A nanobody against threonylcarbamoyl-AMP synthase

A proline, its ring offering a small nonpolar surface, sits in a helix among a crowd of glutamines. This is our site on the target, threonylcarbamoyl-AMP synthase from Neisseria meningitidis serogroup C.

Here is the target: MLFPRIIAASAQRKLSVYLKKGGLVAYPTESCYGLGCLPTLAKALGKLAHLKKRPQHKGMIVIGNQFEQLQPLLQMPSENLQDMLRKEWPAPKTFLLSAKSCVLPELRGKQRSKLAVRVPAHVGARRLCQALQTPLVSTSCNRAGKRACRTEREVRRQFGRDVWIVGGRIGRQKSPSQIIDGETGKRLR

And here is the starting binder, a nanobody of 115 residues: QLQLVESGGGLVQAGGSMRLSCAASRNIGSYTMGWHRQAPGKQRELVAKINNFDTNYADSVKGRFTISRDNTKNTVYLQMNSLKVEDTAVYYCAAISFLGLQSYWGQGTQVTVSS

Co-folded model of the target and the binder:
Amino acid sequence: MLFPRIIAASAQRKLSVYLKKGGLVAYPTESCYGLGCLPTLAKALGKLAHLKKRPQHKGMIVIGNQFEQLQPLLQMPSENLQDMLRKEWPAPKTFLLSAKSCVLPELRGKQRSKLAVRVPAHVGARRLCQALQTPLVSTSCNRAGKRACRTEREVRRQFGRDVWIVGGRIGRQKSPSQIIDGETGKRLR
Amino acid sequence: QLQLVESGGGLVQAGGSMRLSCAASRNIGSYTMGWHRQAPGKQRELVAKINNFDTNYADSVKGRFTISRDNTKNTVYLQMNSLKVEDTAVYYCAAISFLGLQSYWGQGTQVTVSS
């Protein structure tokens, strides 16, 4: 199984600066390239929402290297829930968890109190979050109405210079992650 | 949830060297790790910090102290060379999350530099 390699330290620093200025990053995930940004920048979230034509009530998924990287965005889950999350993750499983009040409506979805989060099965995606020392927004890498990109070439063709491309191979998953409500355990997708 | 335990402190003569260690209970690769110190009657001050991009040092220790990390051992080190009496303090290991909303601190280890 091939995963994207960790980019060089100098490129990591430049990418970090780019993201802090509201940039978008494309990177390999389990089933397709993901498209993301910093979860704390309204400017970046706005660019992504516009590009995807995402409804304001729909939240975005945030991925991280481990639960502890995601926790600053979340109200502290119960000890039992934390234990379950650490056993389930890494996995192609996204959980809806109660968000802190500081989490932007653009990220959680307007009028929503929960945030969709995942520690992805894809090693390269986790290593990217670790290297950048931040969780990342994760959406399928496509403009509204287009197919999700599966290769670096497809990303470059669809987006040109509008995104930073972290190259590498996607994983072998055929479908998007499950979505589970963390409080009820109900599978929503 | 992250626990930090310092070790390596003690008594050392001026001009000597000492290495502090900080063992973490979980992966530290997502944190900015640092060493702070507090001398008697003074406020706690940053000594050195390290993240995935940079290291930074207080002016008073540049060229003498080196921070490093071993992510496979979840451990951060402070190598202290050319020690001076004014380096006498309790040294604390710290971990700062990506938003700065959470910080984790060890209990501290005493370093005493005698003339």
């Amino acid at each position: 199984m091939l995963f994207p390699r960790i980019i060089a330290a100098s490129a990591q620093r430049k990418l970090s600066v780019y993201l802090k200025k509201g940039g978008l990053v494309a990177y390999p995930t389990e089933s397709c390239y993901g498209l993301g940004c910093l979860p704390t920048l309204a400017k970046a979230l706005g660019k992504l929402a516009h590009l995807k034509k995402r409804p304001q009530h729909k939240g975005m998924i945030v991925i991280g290297n481990q639960f502890e990287q995601l926790q600053p965005l979340l109200q502290m889950p119960s000890e039992n829930l934390q234990d379950m999350l650490r056993k389930e993750w890494p996995a192609p499983k996204t959980f809806l968890l109660s968000a802190k009040s500081c989490v932007l409506p653009e990220l959680r979805g307007k009028q929503r109190s929960k945030l969709a989060v995942r520690v992805p099965a894809h090693v390269g995606a986790r290593r990217l979050c670790q290297a950048l020392q931040t969780p990342l927004v994760s959406t399928s890498c496509n403009r509204a109405g287009k197919r999700a990109c599966r290769t670096e070439r497809e990303v470059r063709r669809q987006f040109g210079r509008d995104v930073w491309i972290v190259g590498g191979r996607i994983g072998r998953q055929k479908s998007p992650s499950q979505i589970i409500d963390g409080e009820t355990g109900k599978r929503l997708r | 949830q992250l626990q930090l335990v310092e070790s390596g402190g003690g008594l050392v003569q001026a001009g000597g060297s000492m290495r502090l260690s900080c063992a973490a209970s979980r992966n530290i690769g997502s944190y900015t790790m640092g060493w702070h110190r507090q001398a008697p009657g003074k406020q706690r001050e940053l000594v050195a910090k390290i993240n995935n991009f940079d290291t930074n040092y207080a002016d008073s220790v540049k060229g003498r102290f080196t921070i490093s990390r071993d992510n496979t051992k979840n451990t951060v080190y402070l190598q202290m060379n050319s020690l001076k009496v004014e380096d006498t303090a309790v040294y604390y290991c710290a971990a700062i999350s990506f938003l700065g909303l959470q910080s984790y601190w060890g209990q501290g280890t005493q370093v005493t530099v005698s003339s």

Numbering runs sequentially along each chain and follows no antibody scheme. Every structure here is predicted, and every outcome is computed from its interface rather than measured. Each round mutates the best design so far, which we call the parent.

We begin with Y31N, in the binder's CDR1 loop. The starting design cannot be placed reliably on the target, so we don't know what Tyr31 touches. The mutation is predicted to make it bind about the same. The placement stays uncertain, and we keep the parent.

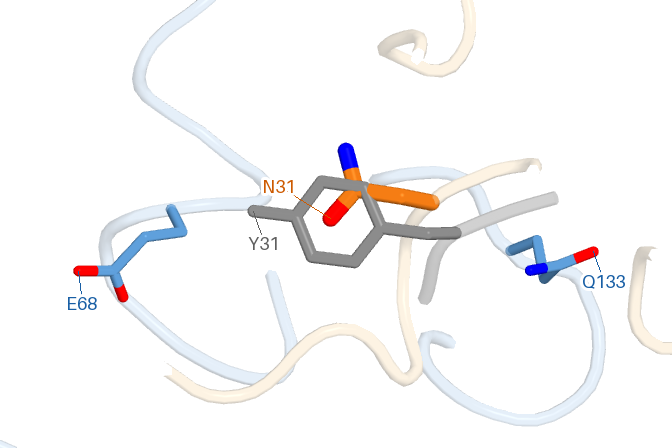
Y31N near target Glu68 and Gln133, with the old side chain in gray, the new one in orange and target residues in blue. In every panel, a dashed line is a polar contact in that particular model; the description keeps to bonds found in a majority of the models.

Next, Y31S puts a still smaller side chain in place of that tyrosine. The prediction is impaired binding. With neither design settled on the target, we have no contacts to explain why.

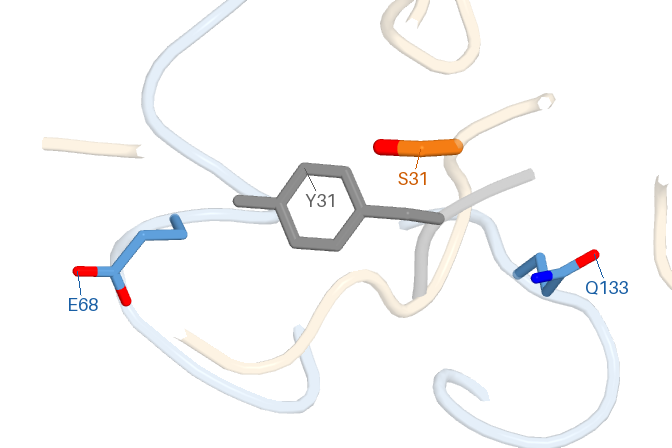
Y31S, with target Glu68 and Gln133.

G29S gives a side chain to binder Gly29, whose contacts are also unknown. Modeling suggests that the binder gains a little affinity. It now has a credible position, with Ser29 just brushing target Asn65, Gln66, Gln130 and Gln133. Serine is less flexible than glycine and may steady the loop. This becomes the parent.

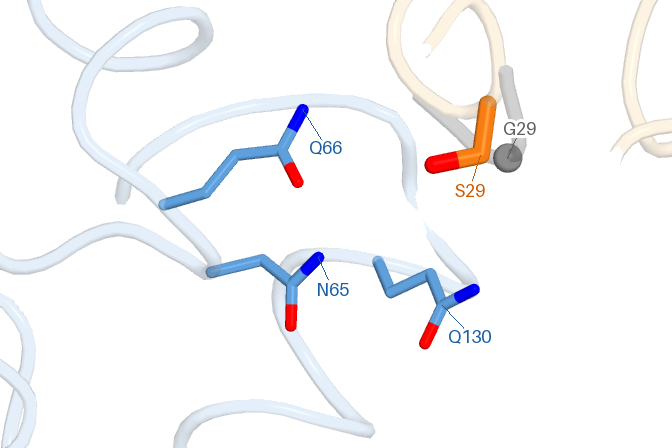
G29S, with target Asn65, Gln66 and Gln130.

In CDR2 we come to N52L. Binder Asn52 hydrogen-bonds to the backbone of target Gln130 and Ala131, and lies against Gln133, bonding to it through its own backbone. The mutation is expected to make the nanobody bind worse. The complex is no longer well defined, plausibly because leucine, though similar in size, cannot make the amide's hydrogen bonds.

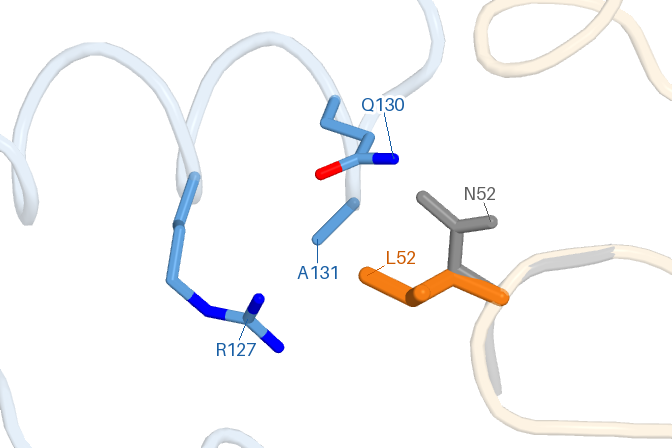
N52L, with the old binder overlaid on the new pose, beside target Arg127, Gln130 and Ala131.

Next door is F53E. Binder Phe53 rests against target Gln12, Arg13, Ser16 and Leu132, and its backbone bonds to Arg13. The computed result is weaker binding, and again the placement becomes unreliable. You might expect glutamate to suit a nearby arginine, but this patch seems to prefer a broad nonpolar ring.

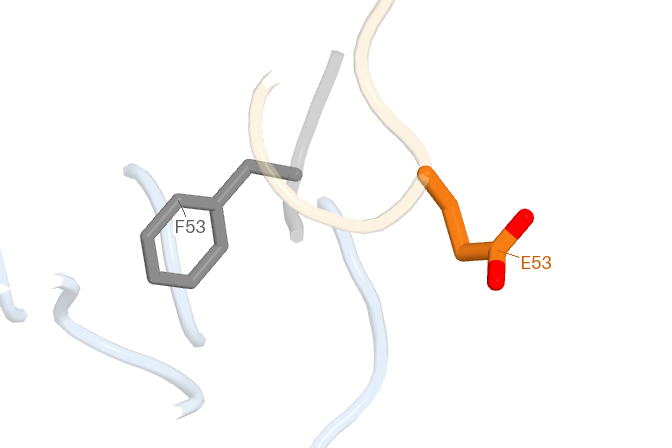
F53E, with the old binder overlaid on the new pose and no target residue close enough to draw.

S29T adds a methyl group to binder Ser29, which only grazes its neighbors on the target. In the model, the binder retains its affinity. Thr29 touches and hydrogen-bonds to target Gln130. Elsewhere, binder Phe98 trades target Pro72 and Leu73 for Pro39 and Thr40, and binder Asn27 stops resting on Gln66. The gains and losses may cancel, and serine stays.

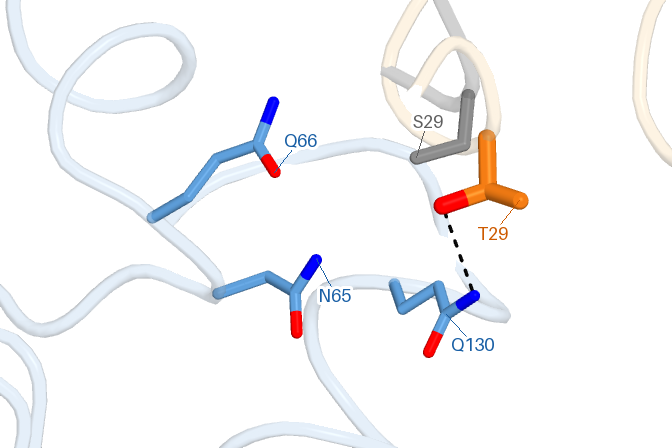
S29T, with target Asn65, Gln66 and Gln130.

S30G removes the side chain of binder Ser30, which leans on target Gln69. This is predicted to make the nanobody bind worse. No dependable arrangement remains, perhaps because glycine both gives up that contact and loosens the loop.

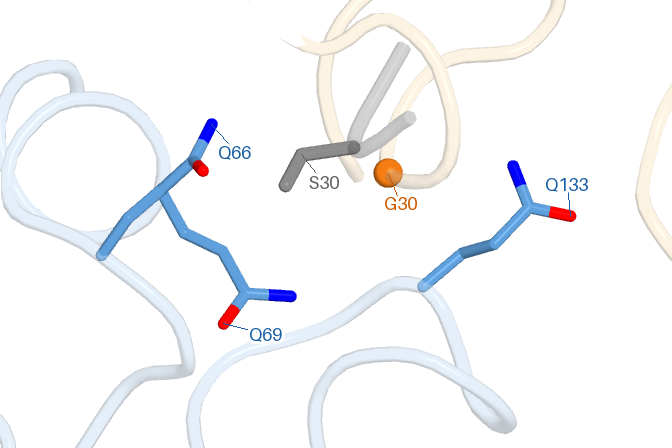
S30G, with target Gln66, Gln69 and Gln133.

Now to CDR3 and Q102T, where binder Gln102 hydrogen-bonds to target Gln71. The prediction is greatly improved binding. Yet Thr102 makes no lasting contact with the target. Instead, the binder's Ser29 backbone gains a hydrogen bond to target Gln133, and its Ser30 gains one to Asn65. Binder Leu99 moves from target Thr40 to Pro72, which binder Leu101 leaves. The benefit therefore looks indirect: a shorter, branched residue may let the loops seat better. We carry G29S/Q102T forward.

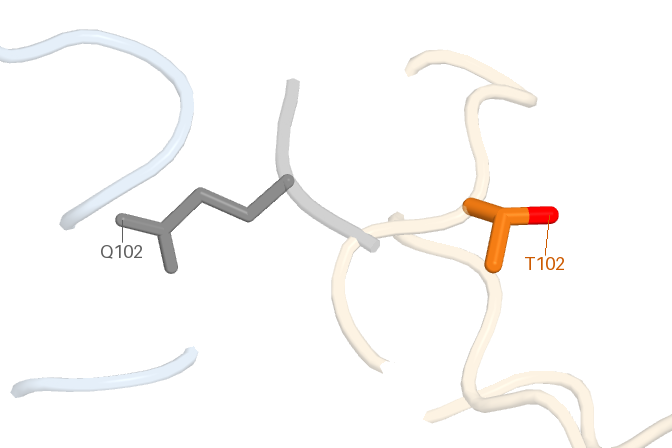
Q102T, with the old binder overlaid on the new pose and no target residue close enough to draw.

F98I changes the binder ring that lies across target Pro72, Leu73, Thr134 and Pro135. Modeling suggests a large loss of affinity, and the binder has no clear position afterward. Isoleucine is hydrophobic too, so this patch probably needs the reach and flat shape of the ring.

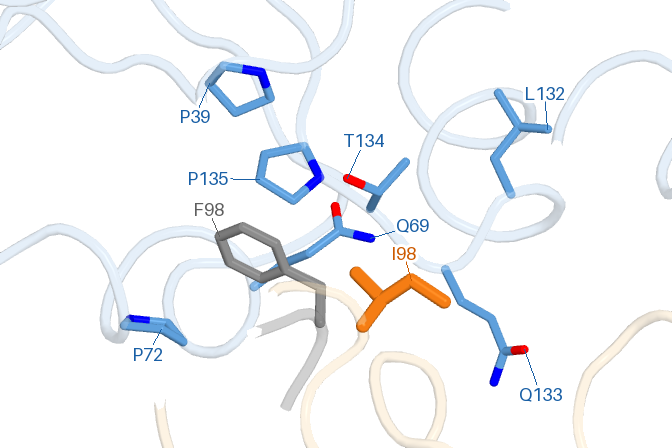
F98I, with target residues including Pro72, Leu73, Thr134 and Pro135.

Y31N now returns in the current parent, where binder Tyr31 lies against target Glu68 and bonds through its backbone to Gln133. This time it is expected to make the nanobody bind worse. Asn31 keeps the backbone bond but loses Glu68, and binder Ser29 loses its bond to Gln133. The same mutation made little difference earlier, possibly because there was no settled interface to disturb.

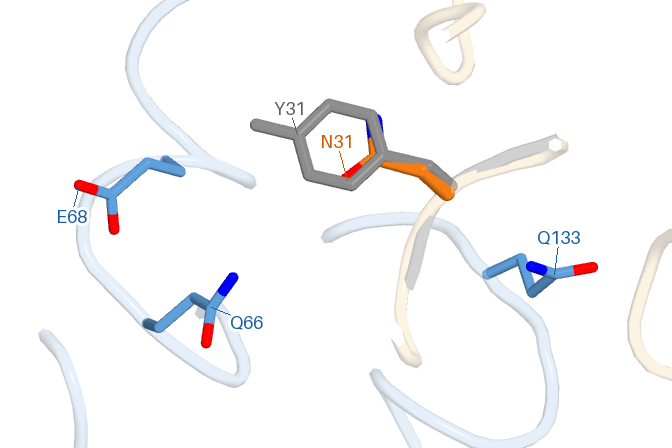
Y31N, with target Gln66, Glu68 and Gln133.

D54A removes the charge of binder Asp54, which forms a salt bridge with target Arg13. The computed result is essentially unaltered binding. Ala54 has no stable partner. Binder Phe53 gains contact with target Leu132, while binder Ser30, Tyr31 and Ser97 lose contacts with Asn65, Glu68 and Pro72, respectively. The bridge seems dispensable here, but the parent stands.

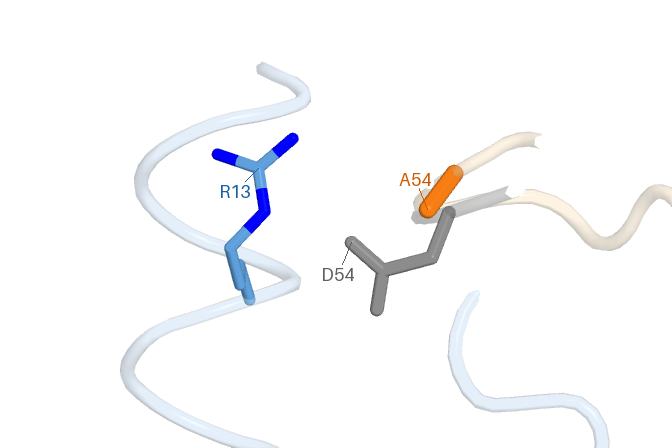
D54A, with target Arg13.

Y31H puts histidine in place of the binder tyrosine that rests on target Glu68. In the model, the binder gains affinity. His31 keeps both that contact and the backbone bond to Gln133, so contacts alone don't explain the gain. Considering asparagine and serine as well, we might infer that a ring is useful here and a compact one fits better. The parent is now G29S/Y31H/Q102T.

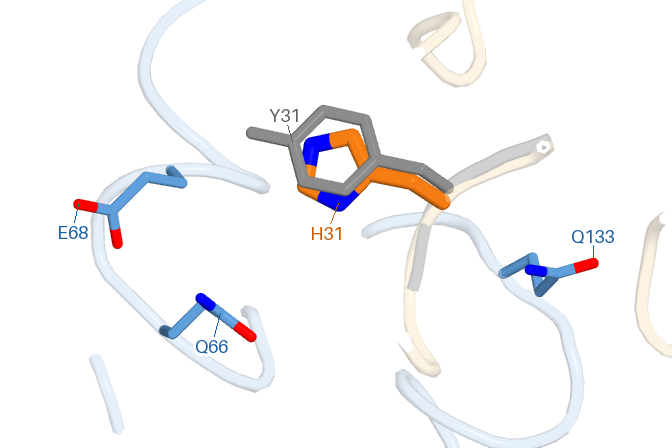
Y31H, with target Gln66, Glu68 and Gln133.

S97T enlarges binder Ser97, which touches target Pro72. The mutation is predicted to make the nanobody bind worse. Thr97 still touches the proline, and binder Gln1 even picks up target Glu79, Gln82 and Arg86. The contacts offer no clear cause, though the extra methyl may sit awkwardly in the loop.

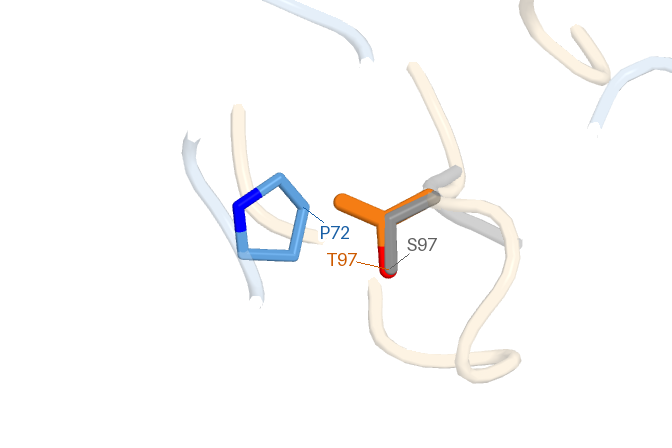
S97T, with target Pro72.

D54S takes us back to the binder aspartate paired with target Arg13. The prediction is impaired binding. Ser54 holds no steady contact, binder Ser29 and Phe53 lose their backbone bonds to target Gln133 and Arg13, and binder Ser30 leaves Gln69, although binder Tyr104 reaches Glu68 and Gln71. Since alanine was tolerated in the previous parent, these wider shifts may matter more than the missing bridge.

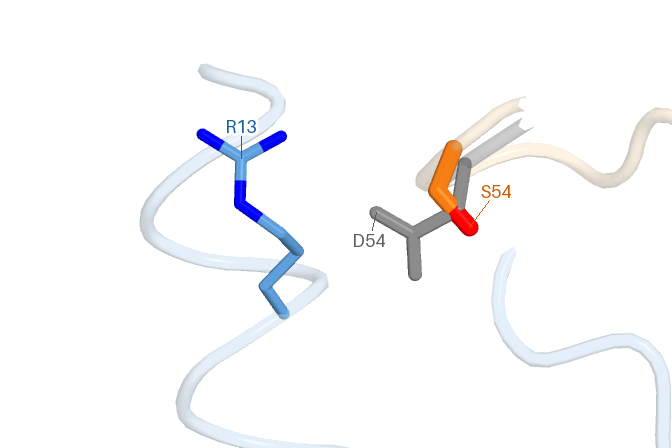
D54S, with target Arg13.

R26E reverses a charge in CDR1. Binder Arg26 forms a salt bridge with target Glu68, while lying against the like-charged target Arg86. Modeling suggests that the binder loses a great deal of affinity. Glu26 bridges to Arg86 but now sits against the negative Glu68. In CDR2, Phe53 loses target Ser16 and Asp54 loses its bridge. The two pairings at position 26 are apparently unequal, with Glu68 the more valuable partner.

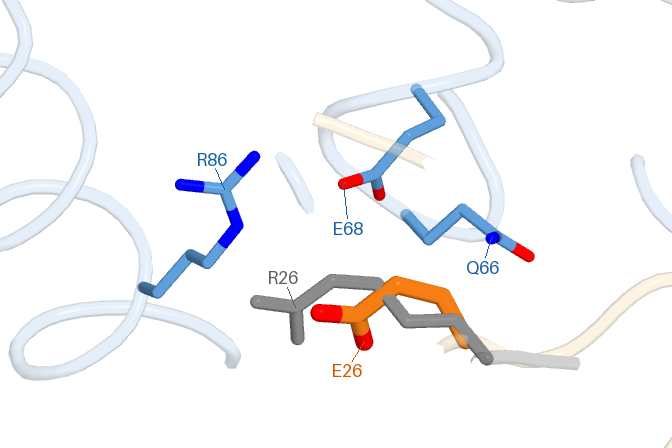
R26E, with target Gln66, Glu68 and Arg86.

S30N lengthens binder Ser30, which hydrogen-bonds to target Asn65 and touches Gln69. This is expected to make the nanobody bind worse. Asn30 touches and bonds to both Asn65 and Gln66, and binder Asn52 gains a bond to Gln133, but the Gln69 contact is gone. Taken with the glycine result, this suggests that serine's fit matters more than extra hydrogen bonds.

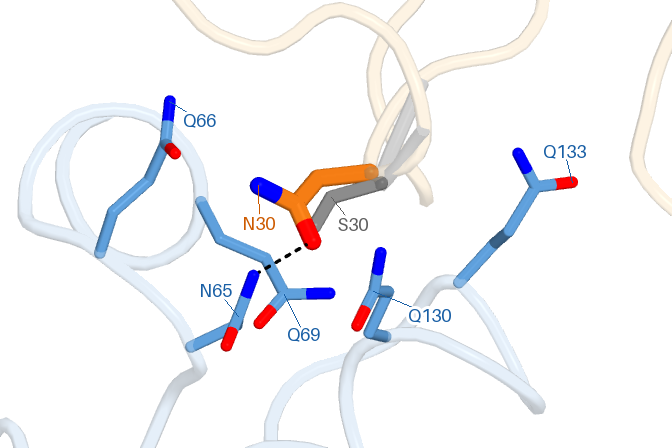
S30N, with target residues including Asn65, Gln66 and Gln69.

The best design overall, then, is G29S/Y31H/Q102T. It is predicted to bind far better than the start, with moderate confidence in its interface.

Here is its sequence: QLQLVESGGGLVQAGGSMRLSCAASRNISSHTMGWHRQAPGKQRELVAKINNFDTNYADSVKGRFTISRDNTKNTVYLQMNSLKVEDTAVYYCAAISFLGLTSYWGQGTQVTVSS

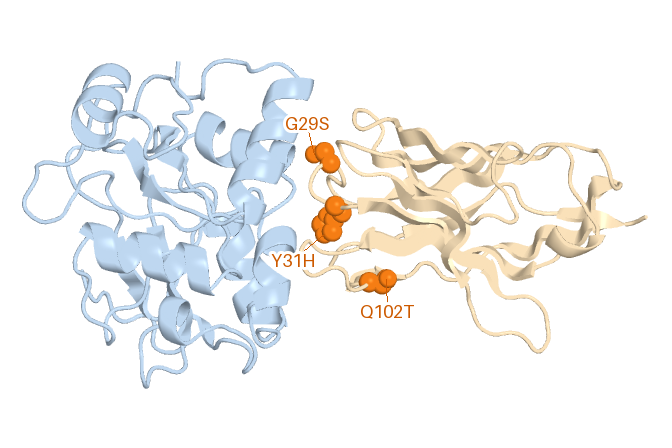
The whole final complex, with the target in pale blue, the binder in pale orange and the side chains of G29S/Y31H/Q102T as orange spheres.

So what does this target want from a binder? The predictions favor aromatic anchors: binder Phe98 on the patch around target Pro72, flanked by Ser97 and Leu99, and binder Phe53 against target Gln12, Arg13 and Ser16. They also favor compact hydrogen-bonding residues, with binder Ser29 and Asn52 engaging target Gln130 to Gln133, and binder Ser30 meeting Asn65 and Gln69. Facing target Glu68, they favor a positive charge at binder position 26 and a ring, preferably histidine, at 31. At 102 they prefer threonine to glutamine, even without a direct contact.

The predictions argue against trading either anchor's ring for an acidic or branched side chain, putting an acid at 26, making 52 nonpolar, enlarging 97 or changing the size of 30. Threonine appears tolerable at 29, as does alanine, though not serine, at 54. Throughout, they seem to favor how well the loops sit together over any one added contact.